Side-chain swaps in an antibody Fv against an actinomycete protein

The target is a pyridoxamine 5'-phosphate oxidase N-terminal domain-containing protein from Actinomycetes: MTGLTDDARRLAKGRNFASLTTLRADGSPTAQVMWVDCDDEHILINTEVHRLKYRHMRRDPRVAVLIIDQENPYSYAEIRGEVVEFILGPPARAHIDELSEKYFGRPYIAEQIESERVICRIRPATAPAGKTTA

The starting binder is an antibody Fv: VH: QVQLVQSGAEVKKPGASVKVSCKASGYDFERKYIHWVRQAPGQGLEWMGRIFPSTGGTKYAPRLQDRVTMTRDTSTSTVYMELSSLRSEDTAVYYCARLDIDLRLGSVSFKYWGQGTTVTVSS VL: DVVMTQSPLSLPVTLGQPASISCKSSQSLLYSNGDNYLNWFQQRPGQSPRRLIYKASNRDSGVPDRFSGSGSGTDFTLKISRVEAEDVGVYYCMQSLQDPATFGQGTRLEIK

Folding the sequences together gives this model.
Amino acid sequence: MTGLTDDARRLAKGRNFASLTTLRADGSPTAQVMWVDCDDEHILINTEVHRLKYRHMRRDPRVAVLIIDQENPYSYAEIRGEVVEFILGPPARAHIDELSEKYFGRPYIAEQIESERVICRIRPATAPAGKTTA
Amino acid sequence: QVQLVQSGAEVKKPGASVKVSCKASGYDFERKYIHWVRQAPGQGLEWMGRIFPSTGGTKYAPRLQDRVTMTRDTSTSTVYMELSSLRSEDTAVYYCARLDIDLRLGSVSFKYWGQGTTVTVSS
Amino acid sequence: DVVMTQSPLSLPVTLGQPASISCKSSQSLLYSNGDNYLNWFQQRPGQSPRRLIYKASNRDSGVPDRFSGSGSGTDFTLKISRVEAEDVGVYYCMQSLQDPATFGQGTRLEIK
């Protein structure tokens, strides 16, 4: 049994944007809009190693990911979890091309890469029943 | 389960064209590149090109770009490779293959292959 | 493109004896994380290629332990500790560090 719901998988696989919330050194949250993907059990975020969000996740792996349905903003999935793995190299480089095809319809422009691509694998937390958002 | 199933063997005369199909199943067809690789008798593997099925965007090996065309039909989850102006040296087995990113292993490789399509060009 | 060069191109081996295949790349395949993005494939007669080794030295699932890969940077080796009749076929190295992925010429393994 995976920790991702069917709705979370559907939204992450679709052409929907996610809000990624990470924790700064003082514990305060910050959020940025990201492309998103998933495998069977994890949310996948692809970023660069020079980015503050990468450094935040390296220091404190706790994150929240909110994926909003592009066609219906009242349809969304919230994933609270932790980054359990950082994947560098050809897998990350190939993955950003697939994401770029999903969102922009073309391979990622190599000249726009400023540092190594990295996949952050986010394991959903085991959640108590009754999560509510308003 | 991922499957790539190709059309049957073809015998062609020099100067003709051949169109080989590759039907995909078991995954999100539109979201993964399909590559074409051929193998002449007794020779190694030659990469021919790739297509992204969602957009139809292609990249071809420079050696073949004037003669190869790759297309797809998203309604049937099928990609096509057409090679024109056939020569005897185009006699080969033609494979479609999916490039796979395996995050558990940290690898990028051709994990899924079609069964191959033999194309014979004889005068 | 990264050029992959295999040797030998033809490898007759006595059943039960070891075999060794060399693969050299025109550029280093070593990534900064310490991984080498070099794959080995086996193609049995009449079959599609099957991956044996990924990242230079890791056996794929279901691959017998008589197969091993080694090497780093530009020089790589596939070894078969005891060749069996079912090992007949063509062996390819393939690099997956640079786009496009590229193959060596292949090594045909035959039983003497």
């Amino acid at each position: 049994m995976t920790g991702l719901t069917d709705d979370a998988r559907r939204l992450a696989k679709g052409r929907n944007f996610a809000s990624l919330t990470t924790l700064r050194a003082d514990g305060s949250p910050t959020a940025q809009v990201m492309w998103v993907d998933c495998d069977d059990e994890h949310i996948l975020i692809n970023t660069e190693v020079h980015r503050l969000k990468y450094r935040h996740m390296r220091r404190d792996p706790r994150v929240a990911v909110l994926i909003i349905d592009q066609e219906n903003p009242y349809s969304y999935a919230e994933i609270r979890g932790e980054v359990v793995e950082f994947i560098l190299g050809p897998p990350a480089r190939a993955h950003i091309d697939e994401l770029s095809e999903k969102y922009f319809g073309r391979p990622y422009i190599a000249e726009q890469i400023e540092s190594e691509r990295v996949i952050c694998r986010i394991r959903p937390a085991t959640a108590p029943a009754g999560k509510t958002t308003a | 389960q991922v499957q790539l199933v190709q059309s049957g063997a073809e015998v062609k005369k020099p100067g003709a064209s051949v169109k080989v199909s590759c039907k995909a199943s078991g995954y999100d067809f539109e979201r993964k590149y399909i590559h074409w690789v051929r193998q002449a008798p007794g020779q190694g593997l030659e990469w021919m090109g790739r297509i992204f099925p969602s957009t139809g965007g292609t990249k071809y090996a420079p050696r073949l770009q004037d003669r190869v065309t790759m297309t797809r039909d998203t309604s049937t989850s099928t990609v096509y490779m057409e090679l024109s102006s056939l020569r005897s040296e185009d006699t080969a087995v033609y494979y479609c293959a999916r490039l796979d990113i395996d995050l558990r292993l940290g690898s990028v490789s051709f994990k899924y292959w079609g069964q191959g399509t033999t194309v014979t060009v004889s005068s | 493109d990264v050029v992959m060069t295999q040797s030998p191109l033809s490898l007759p081996v006595t059943l039960g004896q070891p075999a060794s295949i060399s693969c050299k790349s025109s550029q280093s395949l070593l990534y900064s994380n310490g991984d080498n993005y070099l794959n080995w494939f086996q193609q049995r007669p009449g079959q599609s290629p099957r991956r044996l080794i990924y990242k230079a030295s890791n056996r794929d699932s279901g691959v017998p332990d008589r197969f091993s890969g080694s090497g780093s940077g530009t020089d790589f080796t596939l070894k078969i500790s005891r060749v069996e009749a079912e090992d007949v076929g063509v062996y390819y190295c393939m690099q997956s560090l640079q786009d496009p992925a590229t193959f060596g010429q292949g090594t045909r393994l035959e039983i003497k």

Binder residues carry the label HC (heavy chain) or LC (light chain), and unlabelled residues belong to the target. Numbering is sequential along each chain and follows no antibody scheme. Every structure and outcome here comes from computation, and none from measurement.

The site runs from a strand bearing Ile87, through a short loop, into a helical stretch from Pro90 to Lys102. At one end, HC Leu103 rests on the strand residues Leu44 and Ile87. In the middle, HC Ile101, HC Val108, LC Tyr31, LC Tyr37 and LC Leu97 gather around Pro90 and Pro91. Farther along, the surface turns acidic: Glu98 forms a salt bridge with HC Lys32, and Glu101 accepts a hydrogen bond from HC Tyr33. Each trial makes one or more swaps in the baseline, the best design so far, and is compared with it.

In trial 1, LC Leu97 to Tyr is predicted to be helpful. Both side chains lie against Pro90. Aromatic rings often stack well on proline, which may be the reason, but the contacts show no new partner. The swap enters the baseline.

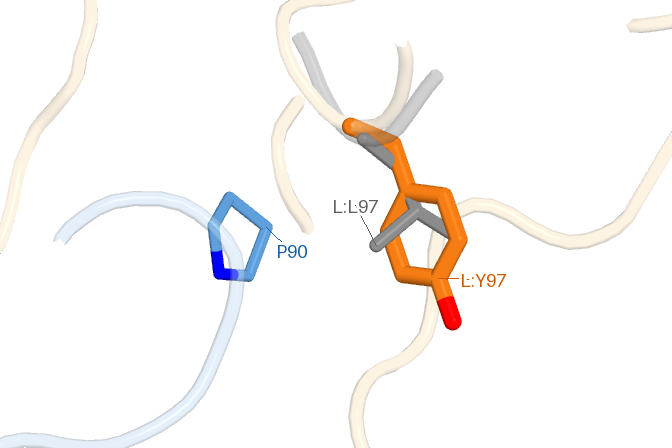
LC Leu97 to Tyr beside Pro90, with the old side chain in gray, the new one in orange and the target in blue. Here and below, any dashes link polar atoms that lie close in one sampled model; the discussion ignores those that don't recur across predictions.

Trial 2, HC Ser107 to Phe, is predicted to be harmless, with no real gain. Serine only grazes Pro91, and the much larger phenylalanine does the same, so the added bulk apparently finds little to cover. The baseline stands.

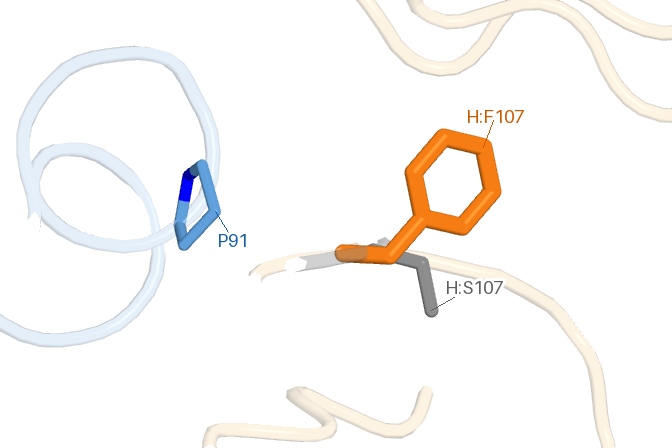
HC Ser107 to Phe near Pro91.

Trial 3 swaps HC Leu103 to Val and is computed to be neutral. The shorter side chain still reaches Leu44 and Ile87, and neighboring HC Arg104 now touches Arg121. This hydrophobic patch seems to accept a smaller aliphatic group. The baseline keeps leucine.

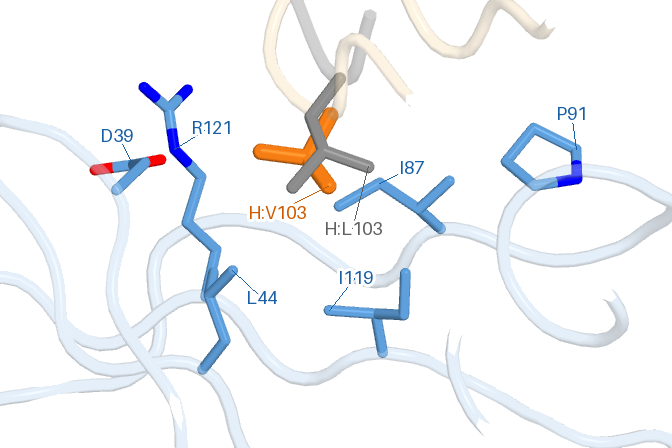
HC Leu103 to Val among Leu44, Ile87, Ile119 and Arg121.

In trial 4, HC Leu103 to Arg underperforms badly in silico. Arginine retains Leu44 and Ile87, reaches Ile119, hydrogen-bonds to His95 and forms salt bridges with Asp37 and Glu98. These contacts look attractive, but partly burying a charge means stripping water from it, and that cost probably exceeds what the new partners repay. The swap is dropped.

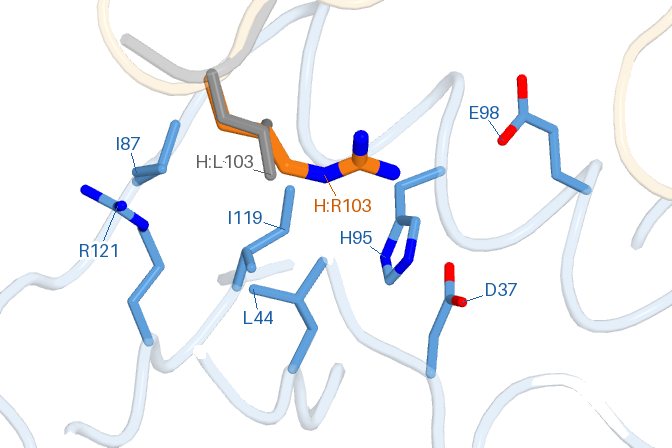
HC Leu103 to Arg with Asp37, Leu44, Ile87, His95 and Glu98.

Trial 5 combines HC Ile101 to Leu, HC Leu103 to Val and LC Ser96 to Trp, and is computed to be highly unfavorable. HC Leu101 keeps Pro91 and His95 but loses Ala94 and Glu98, while HC Val108 comes away from Pro90. LC Trp96 only skims Pro90, as serine does, along with Ala94. HC Val103 holds its patch and adds Arg121. Since that valine is neutral alone, suspicion falls on the other swaps or the combination. None is kept.

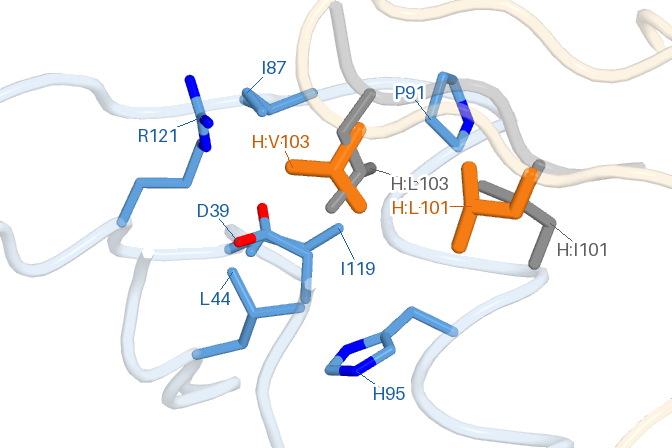
HC Leu103 to Val and HC Ile101 to Leu with Leu44, Ile87, Pro91 and His95.

HC Leu103 to Ile, in trial 6, roughly matches the baseline in silico and is not adopted. Isoleucine covers Leu44 and Ile87 and also meets Arg121, while LC Tyr97 slips off Pro90. With leucine, valine and isoleucine about level, aliphatic character seems to matter more here than exact shape.

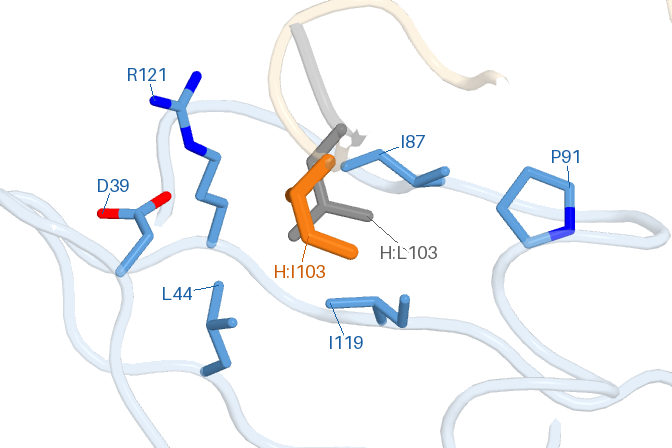
HC Leu103 to Ile beside Leu44, Ile87 and Arg121.

Trial 7 brings together HC Lys32 to Pro, HC Ile101 to Leu and LC Tyr31 to Phe, a set predicted to be very harmful. Proline cannot make the lysine's salt bridge to Glu98, and HC Leu101 also loses touch with that glutamate. LC Phe31 still lies along Leu88, Gly89 and Pro90, but without a hydroxyl it gives up the hydrogen bonds to Glu116 and the Gly89 backbone. Any of these losses could contribute, and the set is discarded.

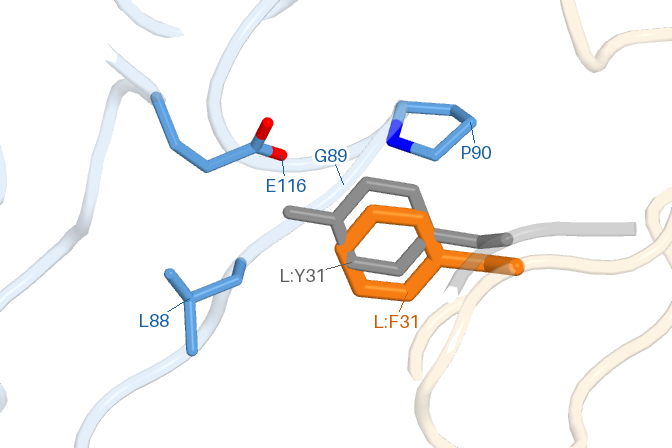
LC Tyr31 to Phe with Leu88, Gly89, Pro90 and Glu116.

In trial 8, LC Tyr37 to Leu is computed to be strongly unfavorable. The tyrosine sits against both Pro90 and Pro91. With leucine, the complex cannot be modelled reliably, so there are no new contacts to interpret. A reasonable inference is that the broad ring helps seat the binder on the prolines. Tyrosine stays.

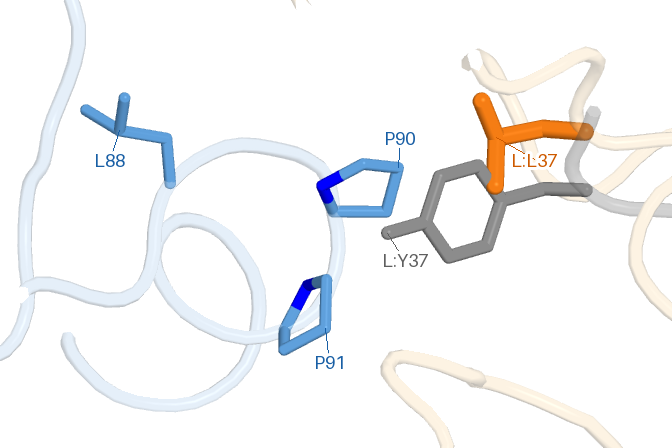
LC Tyr37 to Leu near Leu88, Pro90 and Pro91.

Trial 9 makes the swaps HC Ile101 to Val, HC Arg104 to Asn and LC Tyr97 to Met, which together are predicted to be harmless but no better. HC Val101 retains only Pro91, and LC Met97 stays on Pro90. HC Asn104 hydrogen-bonds to Arg121, where the arginine has no consistent partner. A gain there may offset a loss on the helix, or each change may matter little. The baseline is unchanged.

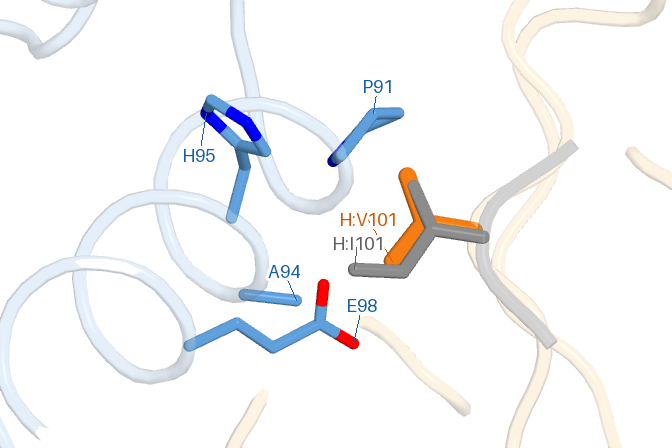
HC Ile101 to Val facing Pro91, Ala94, His95 and Glu98.

Trial 10, with HC Ile101 to Thr, HC Ser107 to Gly and LC Tyr97 to Met, underperforms by a wide margin in silico. LC Met97 still meets Pro90, but neither HC Thr101 nor HC Gly107 holds a stable contact. The surrounding contacts shift too: HC Leu103 leaves Leu44 and Ile87 for His95, and HC Arg104 meets Glu85. A polar threonine on a nonpolar surface, a more flexible backbone at the glycine, or both could unsettle this loop, CDR-H3. The swaps are dropped.

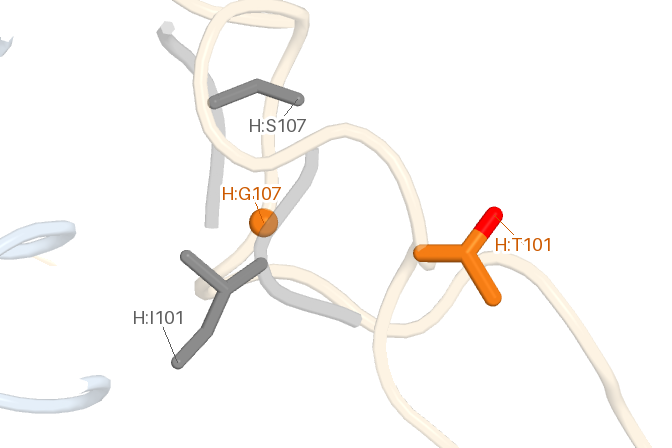
HC Ile101 to Thr and HC Ser107 to Gly, with the old binder laid onto the new pose and no target residue near enough to draw.

In trial 11, HC Gly106 to Met is predicted to be harmful. Glycine hardly meets Pro91, whereas methionine reaches Glu85. The contacts alone do not explain the decline, though the loop may need a backbone shape that comes easily only to glycine. The baseline retains it.

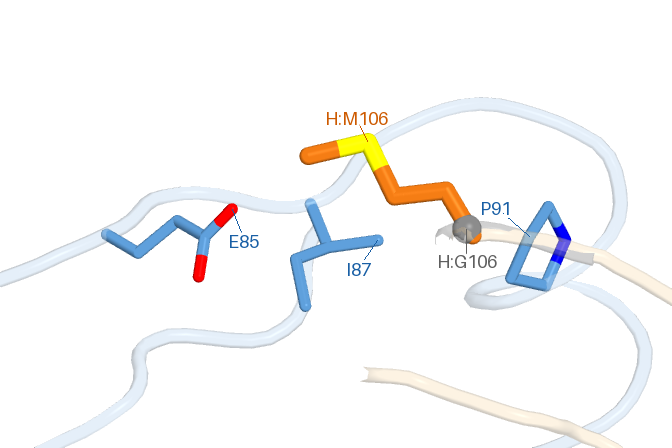
HC Gly106 to Met with Glu85, Ile87 and Pro91.

Trial 12, HC Tyr33 to Arg, is computed to be unfavorable. Tyrosine lies against Glu98 and Glu101 and hydrogen-bonds to the latter. Arginine trades all this for a salt bridge with Asp97. Even on an acidic surface, a positive charge appears to be a poor replacement for a well-placed ring and hydroxyl. The swap is not kept.

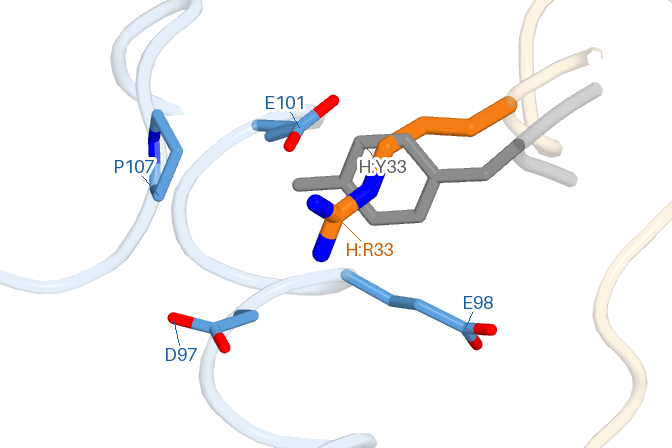
HC Tyr33 to Arg beside Asp97, Glu98 and Glu101.

Trial 13 joins HC Phe52 to Tyr, HC Ile101 to Leu and HC Val108 to Leu, and underperforms in silico. HC Tyr52 meets Glu101 as phenylalanine does, HC Leu101 loses Ala94 and Glu98, and HC Leu108 keeps Pro90 while exchanging Pro91 for Ala94. HC Leu101 is again part of a losing set, but its own share cannot be separated out. The baseline holds.

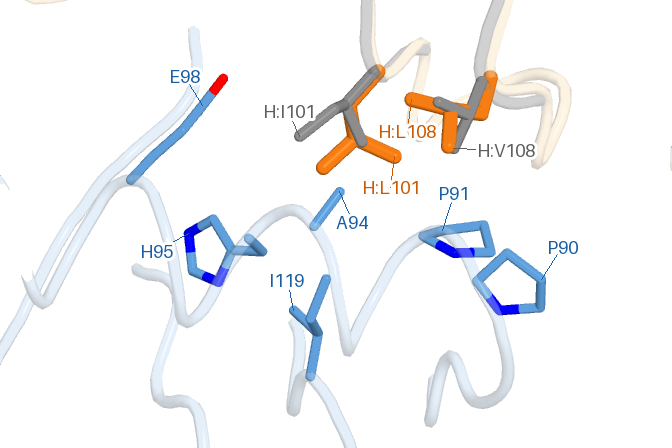
HC Ile101 to Leu and HC Val108 to Leu around Pro90, Pro91, Ala94, His95 and Glu98.

In trial 14, HC Thr55 to Ser outperforms the baseline in silico. Both residues hydrogen-bond to Glu101 and sit against Gly105, and nearby HC Phe52 now reaches Glu98. Removing the methyl group while keeping the hydroxyl may let this loop, CDR-H2, settle more comfortably. HC Ser55 joins LC Tyr97 in the baseline.

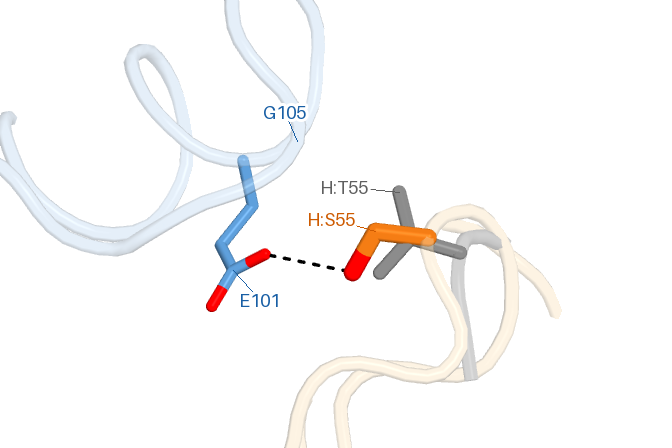
HC Thr55 to Ser with Glu101 and Gly105.

Trial 15 applies HC Tyr33 to Phe, HC Ser54 to Lys and LC Tyr37 to Val, and is predicted to be harmful. HC Phe33 covers Asp97, Glu98 and Glu101 but lacks the hydrogen bond. HC Lys54 comes up against Lys102, a like charge. LC Val37 keeps Pro90 and loses Pro91, while LC Tyr31 leaves Leu88 and cedes its Glu116 hydrogen bond to LC Ser32. Each swap has a plausible cost, and none is carried forward.

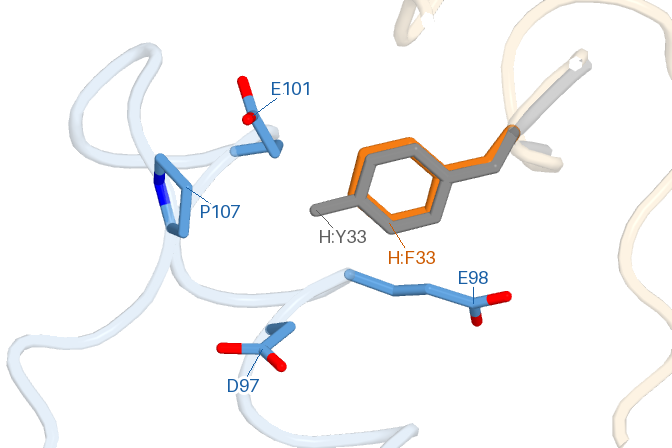
HC Tyr33 to Phe beside Asp97, Glu98 and Glu101.

HC Ser55 to Ile, in trial 16, is computed to be unfavorable. Isoleucine still touches Gly105 but cannot hydrogen-bond to Glu101, and a contact gained between HC Arg31 and Lys102 does not compensate. Taken with the threonine result, this suggests a preference for a small side chain bearing a hydroxyl. Serine remains.

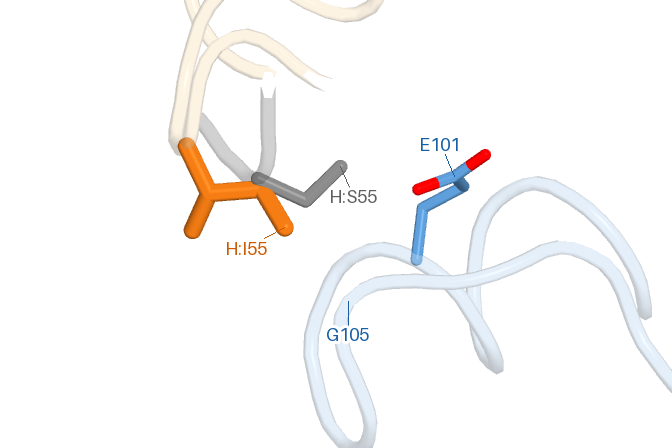
HC Ser55 to Ile with Glu101 and Gly105.

Trial 17 combines HC Gly57 to Ser, LC Gln98 to Glu and LC Ala101 to Tyr, and is computed to be favorable. None of the old residues has a lasting contact. HC Ser57 now hydrogen-bonds to the target's Glu101, LC Tyr101 brushes Ala94, and LC Glu98 remains without a partner. Elsewhere, HC Arg31 exchanges a like-charge approach to Lys13 for a hydrogen bond to its backbone, HC Leu103 gains Ile119, and LC Tyr97 leaves Pro90. The serine's bond is an appealing explanation, but no swap is isolated. All three enter the baseline.

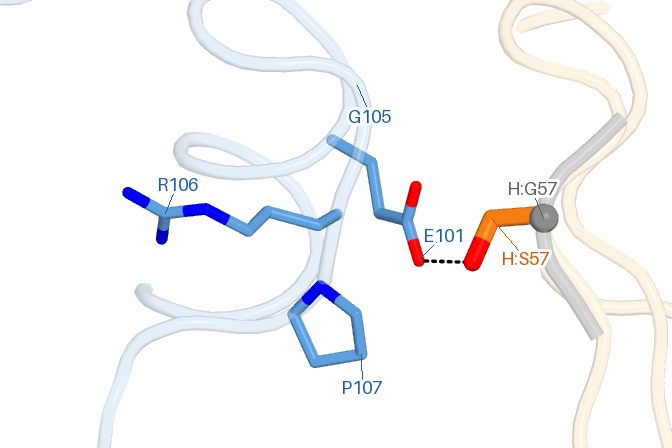
HC Gly57 to Ser with Glu101, Gly105, Arg106 and Pro107.

The best design overall is that of trial 17, which far outperforms the start in silico. It carries HC Thr55 to Ser, HC Gly57 to Ser, LC Leu97 to Tyr, LC Gln98 to Glu and LC Ala101 to Tyr.

Its sequence is: VH: QVQLVQSGAEVKKPGASVKVSCKASGYDFERKYIHWVRQAPGQGLEWMGRIFPSSGSTKYAPRLQDRVTMTRDTSTSTVYMELSSLRSEDTAVYYCARLDIDLRLGSVSFKYWGQGTTVTVSS VL: DVVMTQSPLSLPVTLGQPASISCKSSQSLLYSNGDNYLNWFQQRPGQSPRRLIYKASNRDSGVPDRFSGSGSGTDFTLKISRVEAEDVGVYYCMQSYEDPYTFGQGTRLEIK

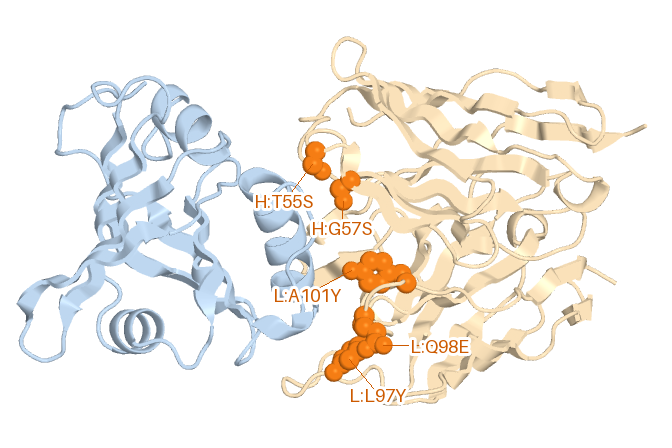
The whole final complex, with the target in pale blue, the binder in pale orange and the side chains that differ from the start as orange spheres.

Around Pro90 and Pro91, the predictions favor aromatic and aliphatic cover. LC Tyr37 and HC Val108 span both prolines, and LC Tyr31 adds hydrogen bonds to Gly89 and Glu116. Tyrosine is preferred to leucine at LC position 97, although its Pro90 contact does not persist. HC Ile101 lies along the helix. Valine appears tolerable there, while leucine and threonine occur only in losing designs, always alongside other swaps. On Leu44 and Ile87, the predictions favor leucine, valine or isoleucine at HC position 103 and strongly disfavor arginine.

At the acidic end, the favored designs keep HC Lys32 paired with Glu98, the rings of HC Tyr33 and HC Phe52 against the helix, and the hydroxyls of HC Tyr33, HC Ser55 and HC Ser57 directed at Glu101. The predictions argue against removing the hydroxyl at HC position 33 or 55, replacing LC Tyr37 with an aliphatic residue, putting a long side chain in place of HC Gly106, or giving up well-matched packing for a new salt bridge.